# Mutating a nanobody against a UrcA family protein

The target is a UrcA family protein from Alphaproteobacteria: MLVAAAVATSAVETWTAGDDGLTQRFAEDLRLATAAMTGPPLRATIAQIEPTSGGKWITTVTFRRAGRDIYVARCTRKERDLPQCAQRAAAAAERLLRKVR

The starting nanobody, numbered sequentially along its chain: QVQLVESGGGLVQPGGSLRLSCAASGFTISTALMGWYRQAPGKQRELVARFVIGIFTDYADSVKGRFTISGDNAKNTVYLQMNSLKPEDTAVYYCNAIVLGSSGSSRVDEYWGQGTQVTVSS

The predicted pose of the binder on its target:
């Protein structure tokens, strides 16, 4: 018996400003980390990931609801640790979805 | 064609251990949100554990410290190691996968296995 599939939509809609490989990988990580979230629509805009002079990278995710910016998640890590930034941004999304009211 | 095939369920005494397996095909587990859910008779299906390999892992409070989700990318298989089992863990356990849809969309495809019975009985 084959697995039954269901098509769904995550509450978190992800947009990215960069087409470089690093930003695209981060966007995929954030989409996966938020894929099961439900609730009123929340838009996440991912800025192109930028280097620092200290060999780390800065991620910036801006969350919007109903046309307003409601939270900005910034995270600075070495490249190999950027998945931790996706986890932190996803945790922020979950808190924002729980605080509807 | 996506397939999720669970195995490893059975009857075990309280305090015992079981390891469930979920062999996935049709996608790569490292690119999906993988999870285990359970449903006891008369209850709603509930999350047990889920993870995206290398990014995050999440457990239900009732299983923290006792259950461990893990993956083997070479075998494309997800596991649930269940230790210190209690009668309250008795349920059908389901493997779940959420796979991203086309890039630039919030669409996801969700897949469920057929389930494997775990019975914890004194």
């Amino acid at each position: 018996m084959l697995v039954a599939a269901a098509v769904a939509t995550s509450a978190v809609e992800t947009w990215t400003a960069g087409d470089d490989g690093l930003t695209q990988r981060f966007a995929e990580d954030l989409r996966l980390a938020t894929a099961a979230m439900t609730g009123p629509p929340l838009r996440a805009t991912i800025a192109q990931i930028e280097p620092t002079s200290g060999g780390k990278w800065i991620t910036t995710v801006t969350f919007r609801r109903a046309g307003r910016d409601i939270y900005v998640a910034r995270c600075t890590r070495k490249e190999r640790d950027l998945p931790q930034c996706a986890q932190r941004a996803a945790a922020a999304a979950e808190r924002l979805l729980r605080k509807v009211r | 064609q996506v397939q999720l095939v669970e195995s490893g369920g059975g009857l075990v005494q309280p305090g015992g251990s079981l390891r469930l397996s979920c062999a996935a095909s049709g996608f790569t587990i490292s690119t999906a949100l993988m999870g285990w859910y359970r449903q006891a008779p008369g209850k709603q299906r509930e999350l047990v554990a889920r993870f995206v390999i290398g990014i995050f892992t999440d457990y239900a409070d009732s299983v923290k410290g006792r259950f461990t989700i893990s993956g083997d990318n070479a075998k494309n298989t997800v596991y649930l190691q269940m230790n210190s089992l209690k009668p309250e863990d008795t349920a059908v356990y389901y493997c779940n996968a959420i796979v991203l849809g086309s890039s630039g969309s919030s669409r996801v495809d969700e897949y469920w296995g057929q389930g494997t019975q775990v019975t914890v009985s004194s």

All structures here are predicted, and every outcome is computed from the modelled interface rather than measured.

## 1. Position 33

Q: Binder Leu33, in CDR1, rests against target Ala36. What does p.Leu33Ala do?

A: The calculation disfavors it. Alanine loses that contact and only grazes target Leu32, probably because a methyl group cannot reach as far as leucine.

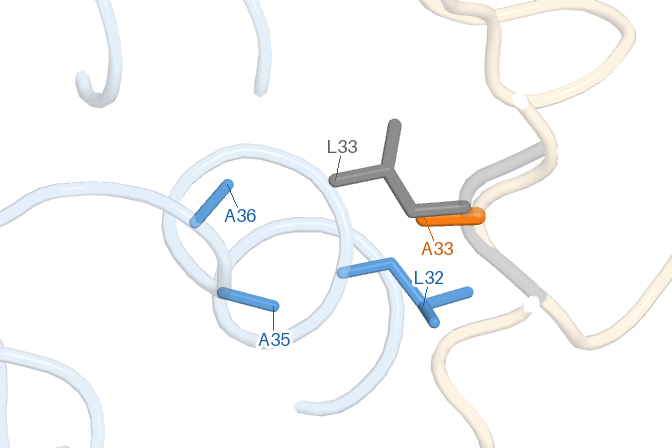
p.Leu33Ala near target Leu32, Ala35 and Ala36, with the old side chain gray, the new one orange and target residues blue. Throughout, dashed lines are the polar contacts of just the one model drawn; the text follows the consensus of the predictions, so the two can differ.

## 2. Positions 102 and 108

Q: In CDR3, Ser102 brushes target Arg31, while Val108 packs against target Ala8 and shares a backbone hydrogen bond with it. How do p.Ser102Gly and p.Val108Ala fare together?

A: The pair is disfavored. Gly102 has no consistent contact, and Ala108 keeps the bond without the packing. Binder Ser106 also loses its backbone bond to target Ser10, suggesting a looser loop.

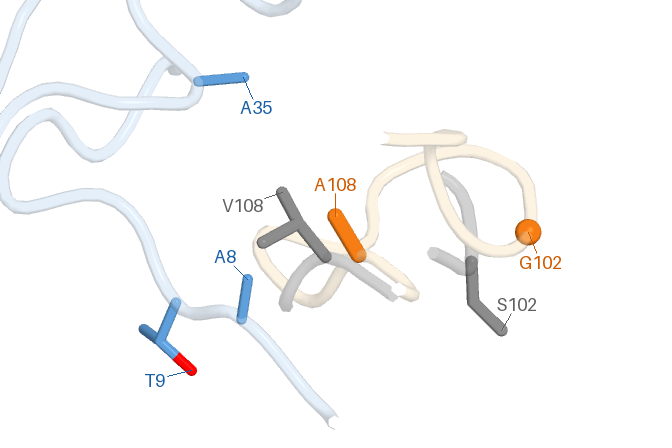
p.Val108Ala and p.Ser102Gly, with target Ala8, Thr9 and Ala35.

## 3. Position 98

Q: Ile98, at the base of CDR3, leans on target Ala36. What happens with p.Ile98Pro?

A: The mutant is strongly disfavored, with no reliable binding pose. Proline lacks a backbone NH and restricts the chain, so it may distort the strand leading into CDR3.

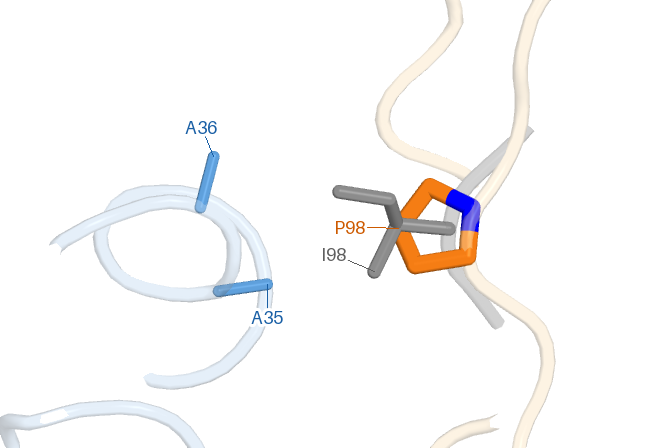
p.Ile98Pro overlaid on the earlier pose, near target Ala35 and Ala36.

## 4. Positions 32 and 33

Q: Binder Ala32 just reaches target Leu32, and binder Leu33 sits on target Ala36. What comes of p.Ala32Met with p.Leu33Trp?

A: The calculation heavily disfavors them and cannot place the nanobody with confidence. Both side chains grow, and either could crowd the target's helix.

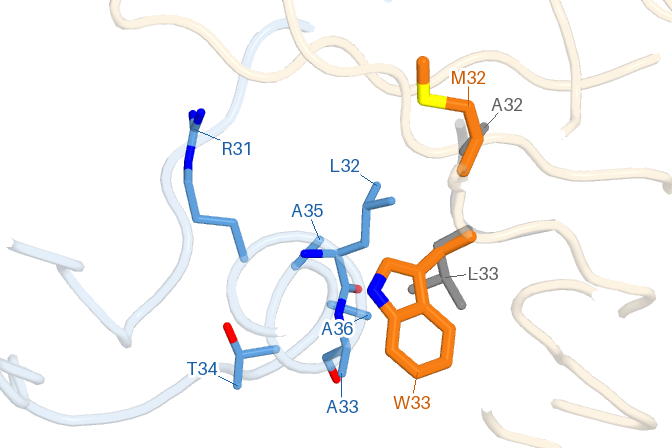
p.Leu33Trp and p.Ala32Met overlaid on the earlier pose, beside target Arg31 through Ala36.

## 5. Positions 100 and 101

Q: In CDR3, Leu100 lies against target Arg31 and Leu32, and Gly101 skims that arginine. How does p.Leu100Arg with p.Gly101Ile compare?

A: It is strongly disfavored, and the pose becomes uncertain. A positive charge beside target Arg31 could be the cause, as could a branched residue replacing flexible glycine.

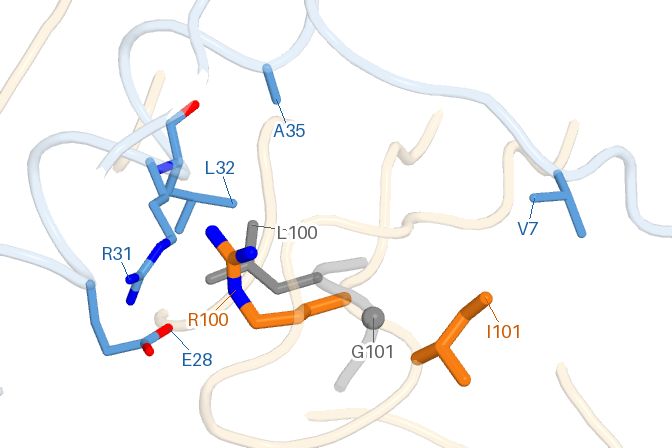
p.Leu100Arg and p.Gly101Ile, with target Val7, Glu28, Arg31 and Leu32.

## 6. Position 108

Q: Binder Val108 meets target Ala8 through both backbone and side chain. What does p.Val108Ala do alone?

A: This mutant is disfavored. The backbone bond survives, but the packing goes. Elsewhere, binder Ser105 loses its hydrogen bond to target Arg31, and binder Gln114 gains one to the backbone of target Leu2. Valine probably helps by covering the target's alanine and by suiting an extended strand.

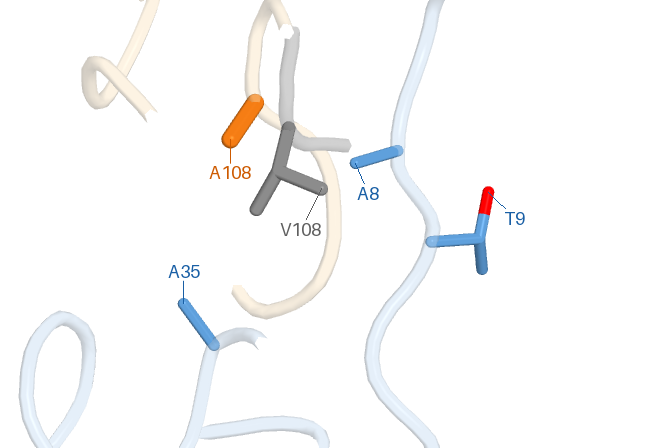
p.Val108Ala beside target Ala8, Thr9 and Ala35.

## 7. Position 56

Q: Phe56, in CDR2, contacts target Ala33 and Gln87. What is the effect of p.Phe56Val?

A: The calculation favors it, and it becomes the working design. Valine keeps both contacts, and binder Leu100 now also reaches target Glu28. A compact hydrophobic group may let the nanobody settle against these helices more easily than a ring does.

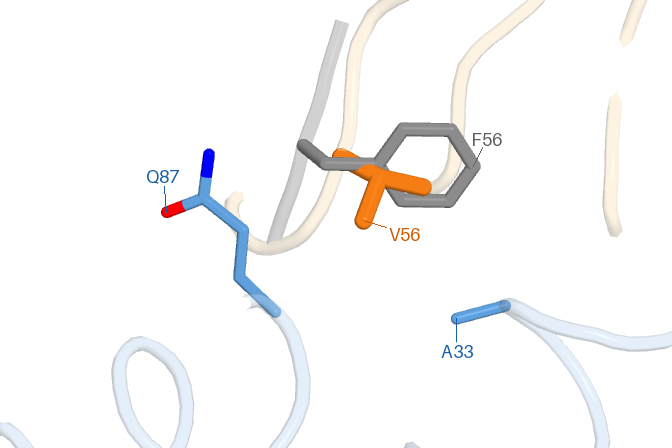
p.Phe56Val with target Ala33 and Gln87.

## 8. Positions 102 and 110

Q: Binder Ser102 now has no consistent contact, and binder Glu110 forms a backbone hydrogen bond with target Ala6. What about p.Ser102Gly with p.Glu110Val?

A: The pair is favored, and both join the working design. Val110 keeps the bond and adds packing against Ala6, while Gly102 stays clear of the target. Binder Gln1 gains contact with target Leu2, and binder Leu100 leaves target Glu28. Valine plausibly suits this nonpolar strand better than glutamate, though neither mutation is tested alone.

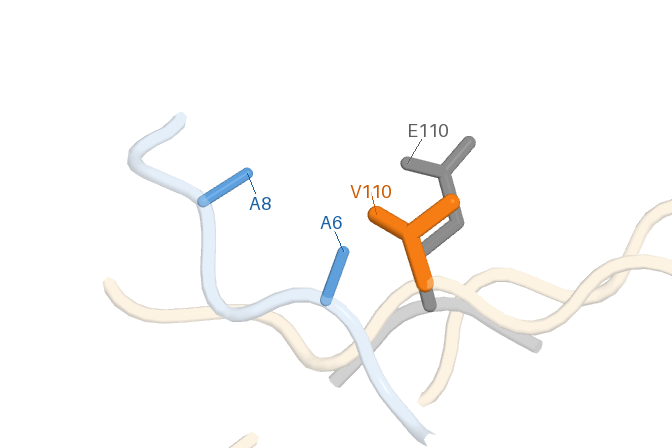
p.Glu110Val beside target Ala6 and Ala8.

## 9. Positions 56 and 101

Q: Binder Val56 sits against target Ala33 and Gln87, and binder Gly101 lightly touches target Arg31. How do p.Val56Ser and p.Gly101Arg perform?

A: They are disfavored by the calculation. Ser56 hardly reaches either partner, while Arg101 packs against target Val7 and hydrogen bonds through its backbone to Arg31. Lost hydrophobic contact at 56 may outweigh those gains, but the two effects cannot be separated.

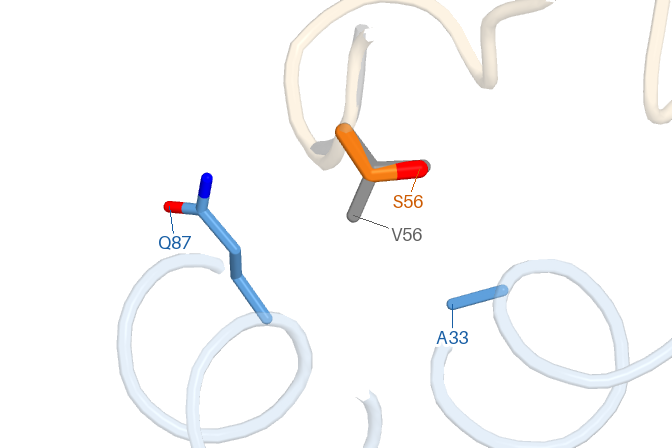
p.Val56Ser with target Ala33 and Gln87.

## 10. Positions 108 and 110

Q: Binder Val108 and Val110 pack against target Ala8 and Ala6 respectively, each with a backbone hydrogen bond. What follows from p.Val108Pro and p.Val110Glu?

A: The mutant is sharply disfavored. Both bonds vanish, leaving Pro108 grazing target Val7 and Ala8, and Glu110 grazing Val7. Binder Gln1, Ser105 and Ser106 lose contacts too, although Leu100 regains target Glu28. Glutamate supported the bond at 110 earlier, so proline is the likelier disruptor of the strand pairing.

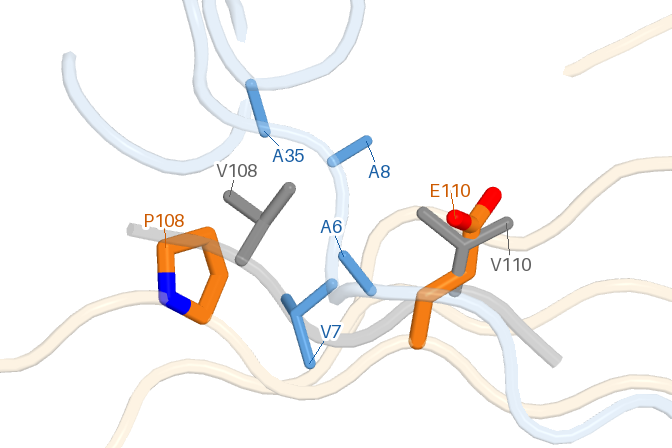
p.Val110Glu and p.Val108Pro near target Ala6, Val7 and Ala8.

## 11. Positions 33 and 110

Q: Binder Leu33 now covers target Ala35 and Ala36, and binder Val110 bonds to and packs against target Ala6. How is p.Leu33Gly with p.Val110Ile judged?

A: The calculation strongly disfavors it and finds no dependable pose. Isoleucine is a modest change from valine, so suspicion falls mainly on removing the side chain at 33, where alanine was already disfavored.

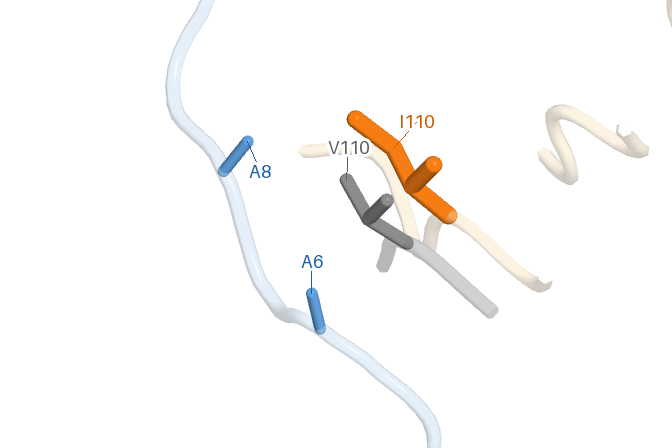
p.Val110Ile beside target Ala6 and Ala8.

## 12. Positions 33 and 50

Q: Next to the contact binder Leu33 makes with target Ala35 and Ala36, CDR2's Arg50 just brushes Ala36. What do p.Leu33Asp and p.Arg50Glu do?

A: They are heavily disfavored, with no confidently placed complex. Two carboxylates would face alanines that offer no compensating charge, a likely penalty on top of losing leucine.

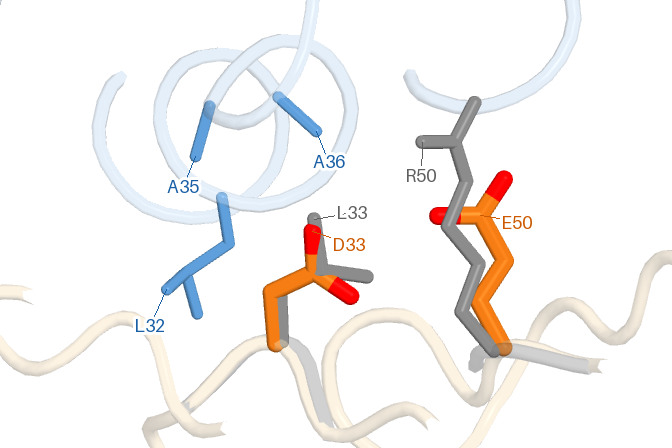
p.Leu33Asp and p.Arg50Glu overlaid on the earlier pose, near target Leu32, Ala35 and Ala36.

## 13. Positions 31 and 105

Q: Thr31, in CDR1, grazes target Leu32, and the backbone of Ser105, in CDR3, hydrogen bonds to target Arg31. What happens with p.Thr31Asn and p.Ser105His?

A: Favored by the calculation, both enter the working design. Asn31 still only grazes Leu32. His105 packs against target Glu13 and Trp15 and bonds to the backbone of target Thr14 through both its own backbone and its side chain. Binder Leu100 also regains target Glu28. Histidine's flat, polar ring seems suited to this strand, although its contribution is not isolated.

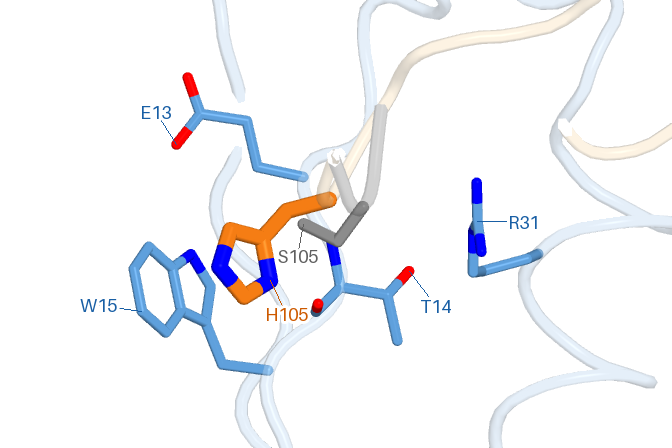
p.Ser105His with target Glu13, Thr14, Trp15 and Arg31.

## 14. Positions 33 and 100

Q: Binder Leu33 rests on target Ala35 and Ala36, and binder Leu100 spans target Glu28, Arg31 and Leu32. How do p.Leu33Tyr and p.Leu100His fare?

A: The calculation disfavors them by a wide margin, and no pose is trustworthy. Rigid rings with polar groups may fit this helix poorly where the leucines lay snugly, though either mutation could be responsible.

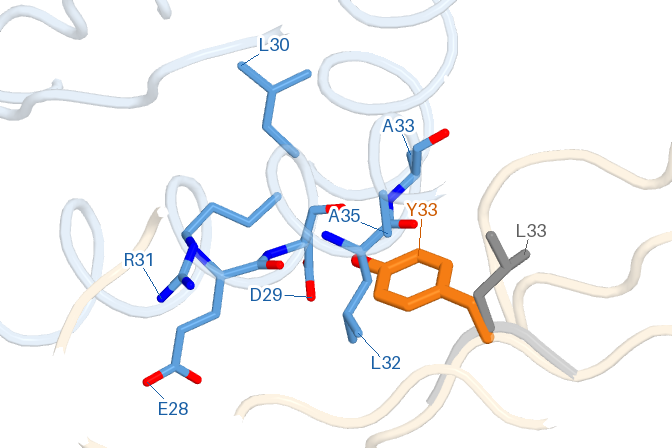
p.Leu33Tyr overlaid on the earlier pose, beside target Glu28 through Ala33 and Ala35.

## 15. Positions 32 and 98

Q: Binder Ala32 skims target Leu32, while binder Ile98 contacts target Ala35 and Ala36. What results from p.Ala32Ile with p.Ile98His?

A: This pair is strongly disfavored and leaves the binding mode unresolved. Extra bulk at 32 could disturb CDR1, and a polar ring at 98 is probably a poor partner for two alanines.

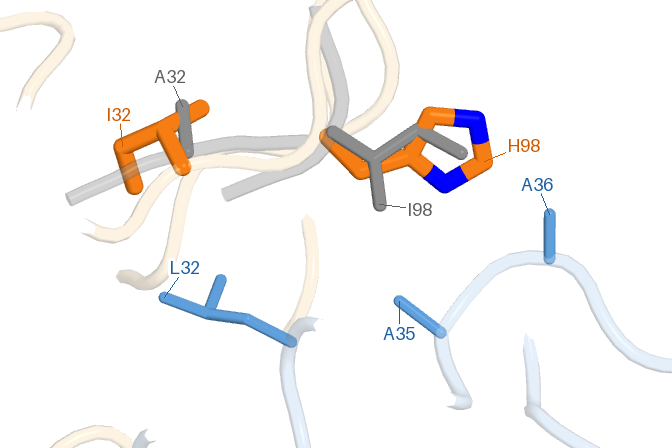
p.Ile98His and p.Ala32Ile overlaid on the earlier pose, near target Leu32, Ala35 and Ala36.

## 16. Positions 105 and 108

Q: Binder His105 engages target Glu13, Thr14 and Trp15, and binder Val108 pairs with target Ala8. What about p.His105Ser with p.Val108Pro?

A: The mutant is heavily disfavored. The nanobody takes a different pose, with Ser105 making no lasting contact and Pro108 lying against target Leu32. Serine was compatible with the original pose, so proline again seems the likelier reason the strands part.

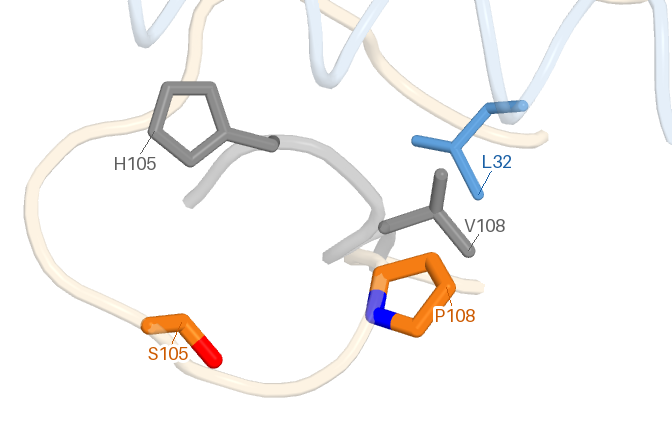
p.Val108Pro and p.His105Ser near target Leu32, with the earlier binder overlaid on the new pose.

## 17. Position 101

Q: Binder Gly101 makes only glancing contact with target Arg31. What does p.Gly101Trp do?

A: The calculation strongly disfavors it, yielding no convincing pose. The contacts do not explain why. Flexible arginine found a place here in mutant 9, so the loop may struggle specifically with rigid bulk.

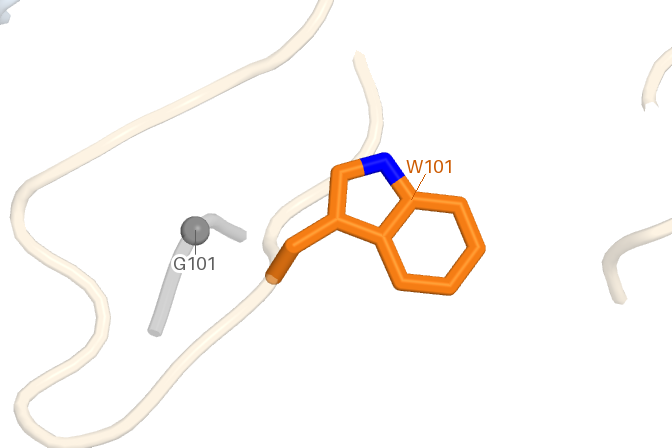
p.Gly101Trp, with no target residue near enough to be drawn.

## 18. Positions 105 and 110

Q: Binder His105 bonds to target Thr14 and packs against Glu13 and Trp15, while binder Val110 keeps its backbone bond to target Ala6. How do p.His105Gly and p.Val110Asn compare?

A: They are sharply disfavored, and the nanobody cannot be placed reliably. Glycine removes the ring, and both new residues form strands less readily, which may loosen the pairing at both ends.

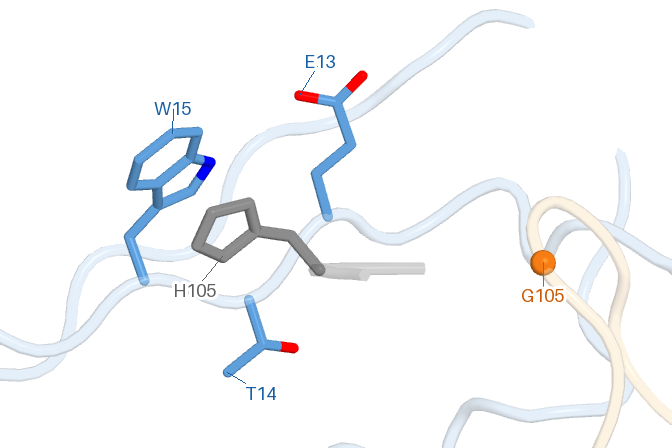
p.His105Gly overlaid on the earlier pose, with target Glu13, Thr14 and Trp15.

## 19. Position 55

Q: Ile55, in CDR2, lies against target Asp29. What is the effect of p.Ile55His?

A: It is strongly disfavored by the calculation. His55 contacts target Pro83 and Gln87 instead, and binder Val56 loses target Ala33. The ring appears to draw CDR2 away from one helix toward the other.

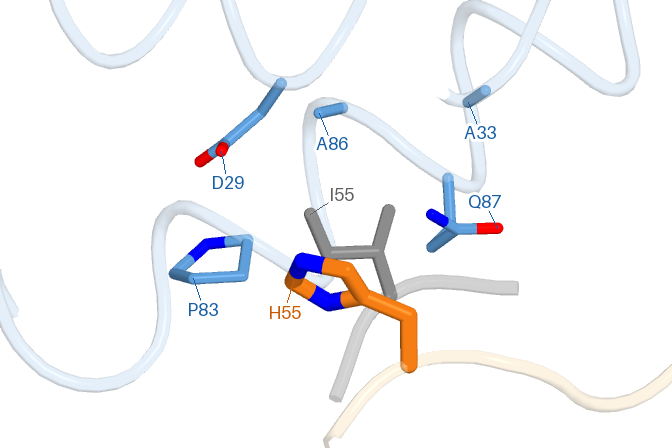
p.Ile55His among target Asp29, Ala33, Pro83 and Gln87.

## The final design and what the target wants

The best design overall is mutant 13, carrying p.Thr31Asn, p.Phe56Val, p.Ser102Gly, p.Ser105His and p.Glu110Val. The calculation greatly favors it over the start, and its predicted interface is confident.

Its sequence: QVQLVESGGGLVQPGGSLRLSCAASGFTISNALMGWYRQAPGKQRELVARFVIGIVTDYADSVKGRFTISGDNAKNTVYLQMNSLKPEDTAVYYCNAIVLGGSGHSRVDVYWGQGTQVTVSS

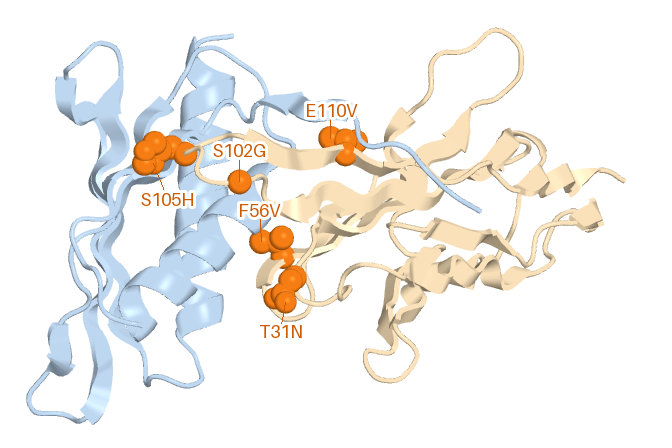
The final complex, with the target pale blue, the binder pale orange and side chains that differ from the start as orange spheres.

The predictions favor a CDR3 that runs along the target's strands, with binder positions 105, 106, 108 and 110 making backbone bonds to target Thr14, Ser10, Ala8 and Ala6. Valine is preferred over alanine at 108. Histidine at 105 and valine at 110 belong to favored pairs, though each arrived with a second mutation. Binder Arg107 and Tyr111 add packing along target Val3 to Val7, but are never varied.

Against the target's helices, the predictions favor medium-sized aliphatic side chains: binder Leu33 and Ile98 over target Ala35 and Ala36, Leu100 across target Glu28, Arg31 and Leu32, Ile55 on target Asp29, and Val56 against target Ala33 and Gln87.

They argue against proline at binder position 98, shrinking Leu33, histidine at 55 and tryptophan at 101. On the less certain evidence of paired mutations, they also discourage proline at 108, extra bulk at 32, serine at 56, and rings or charges in place of the leucines at 33 and 100.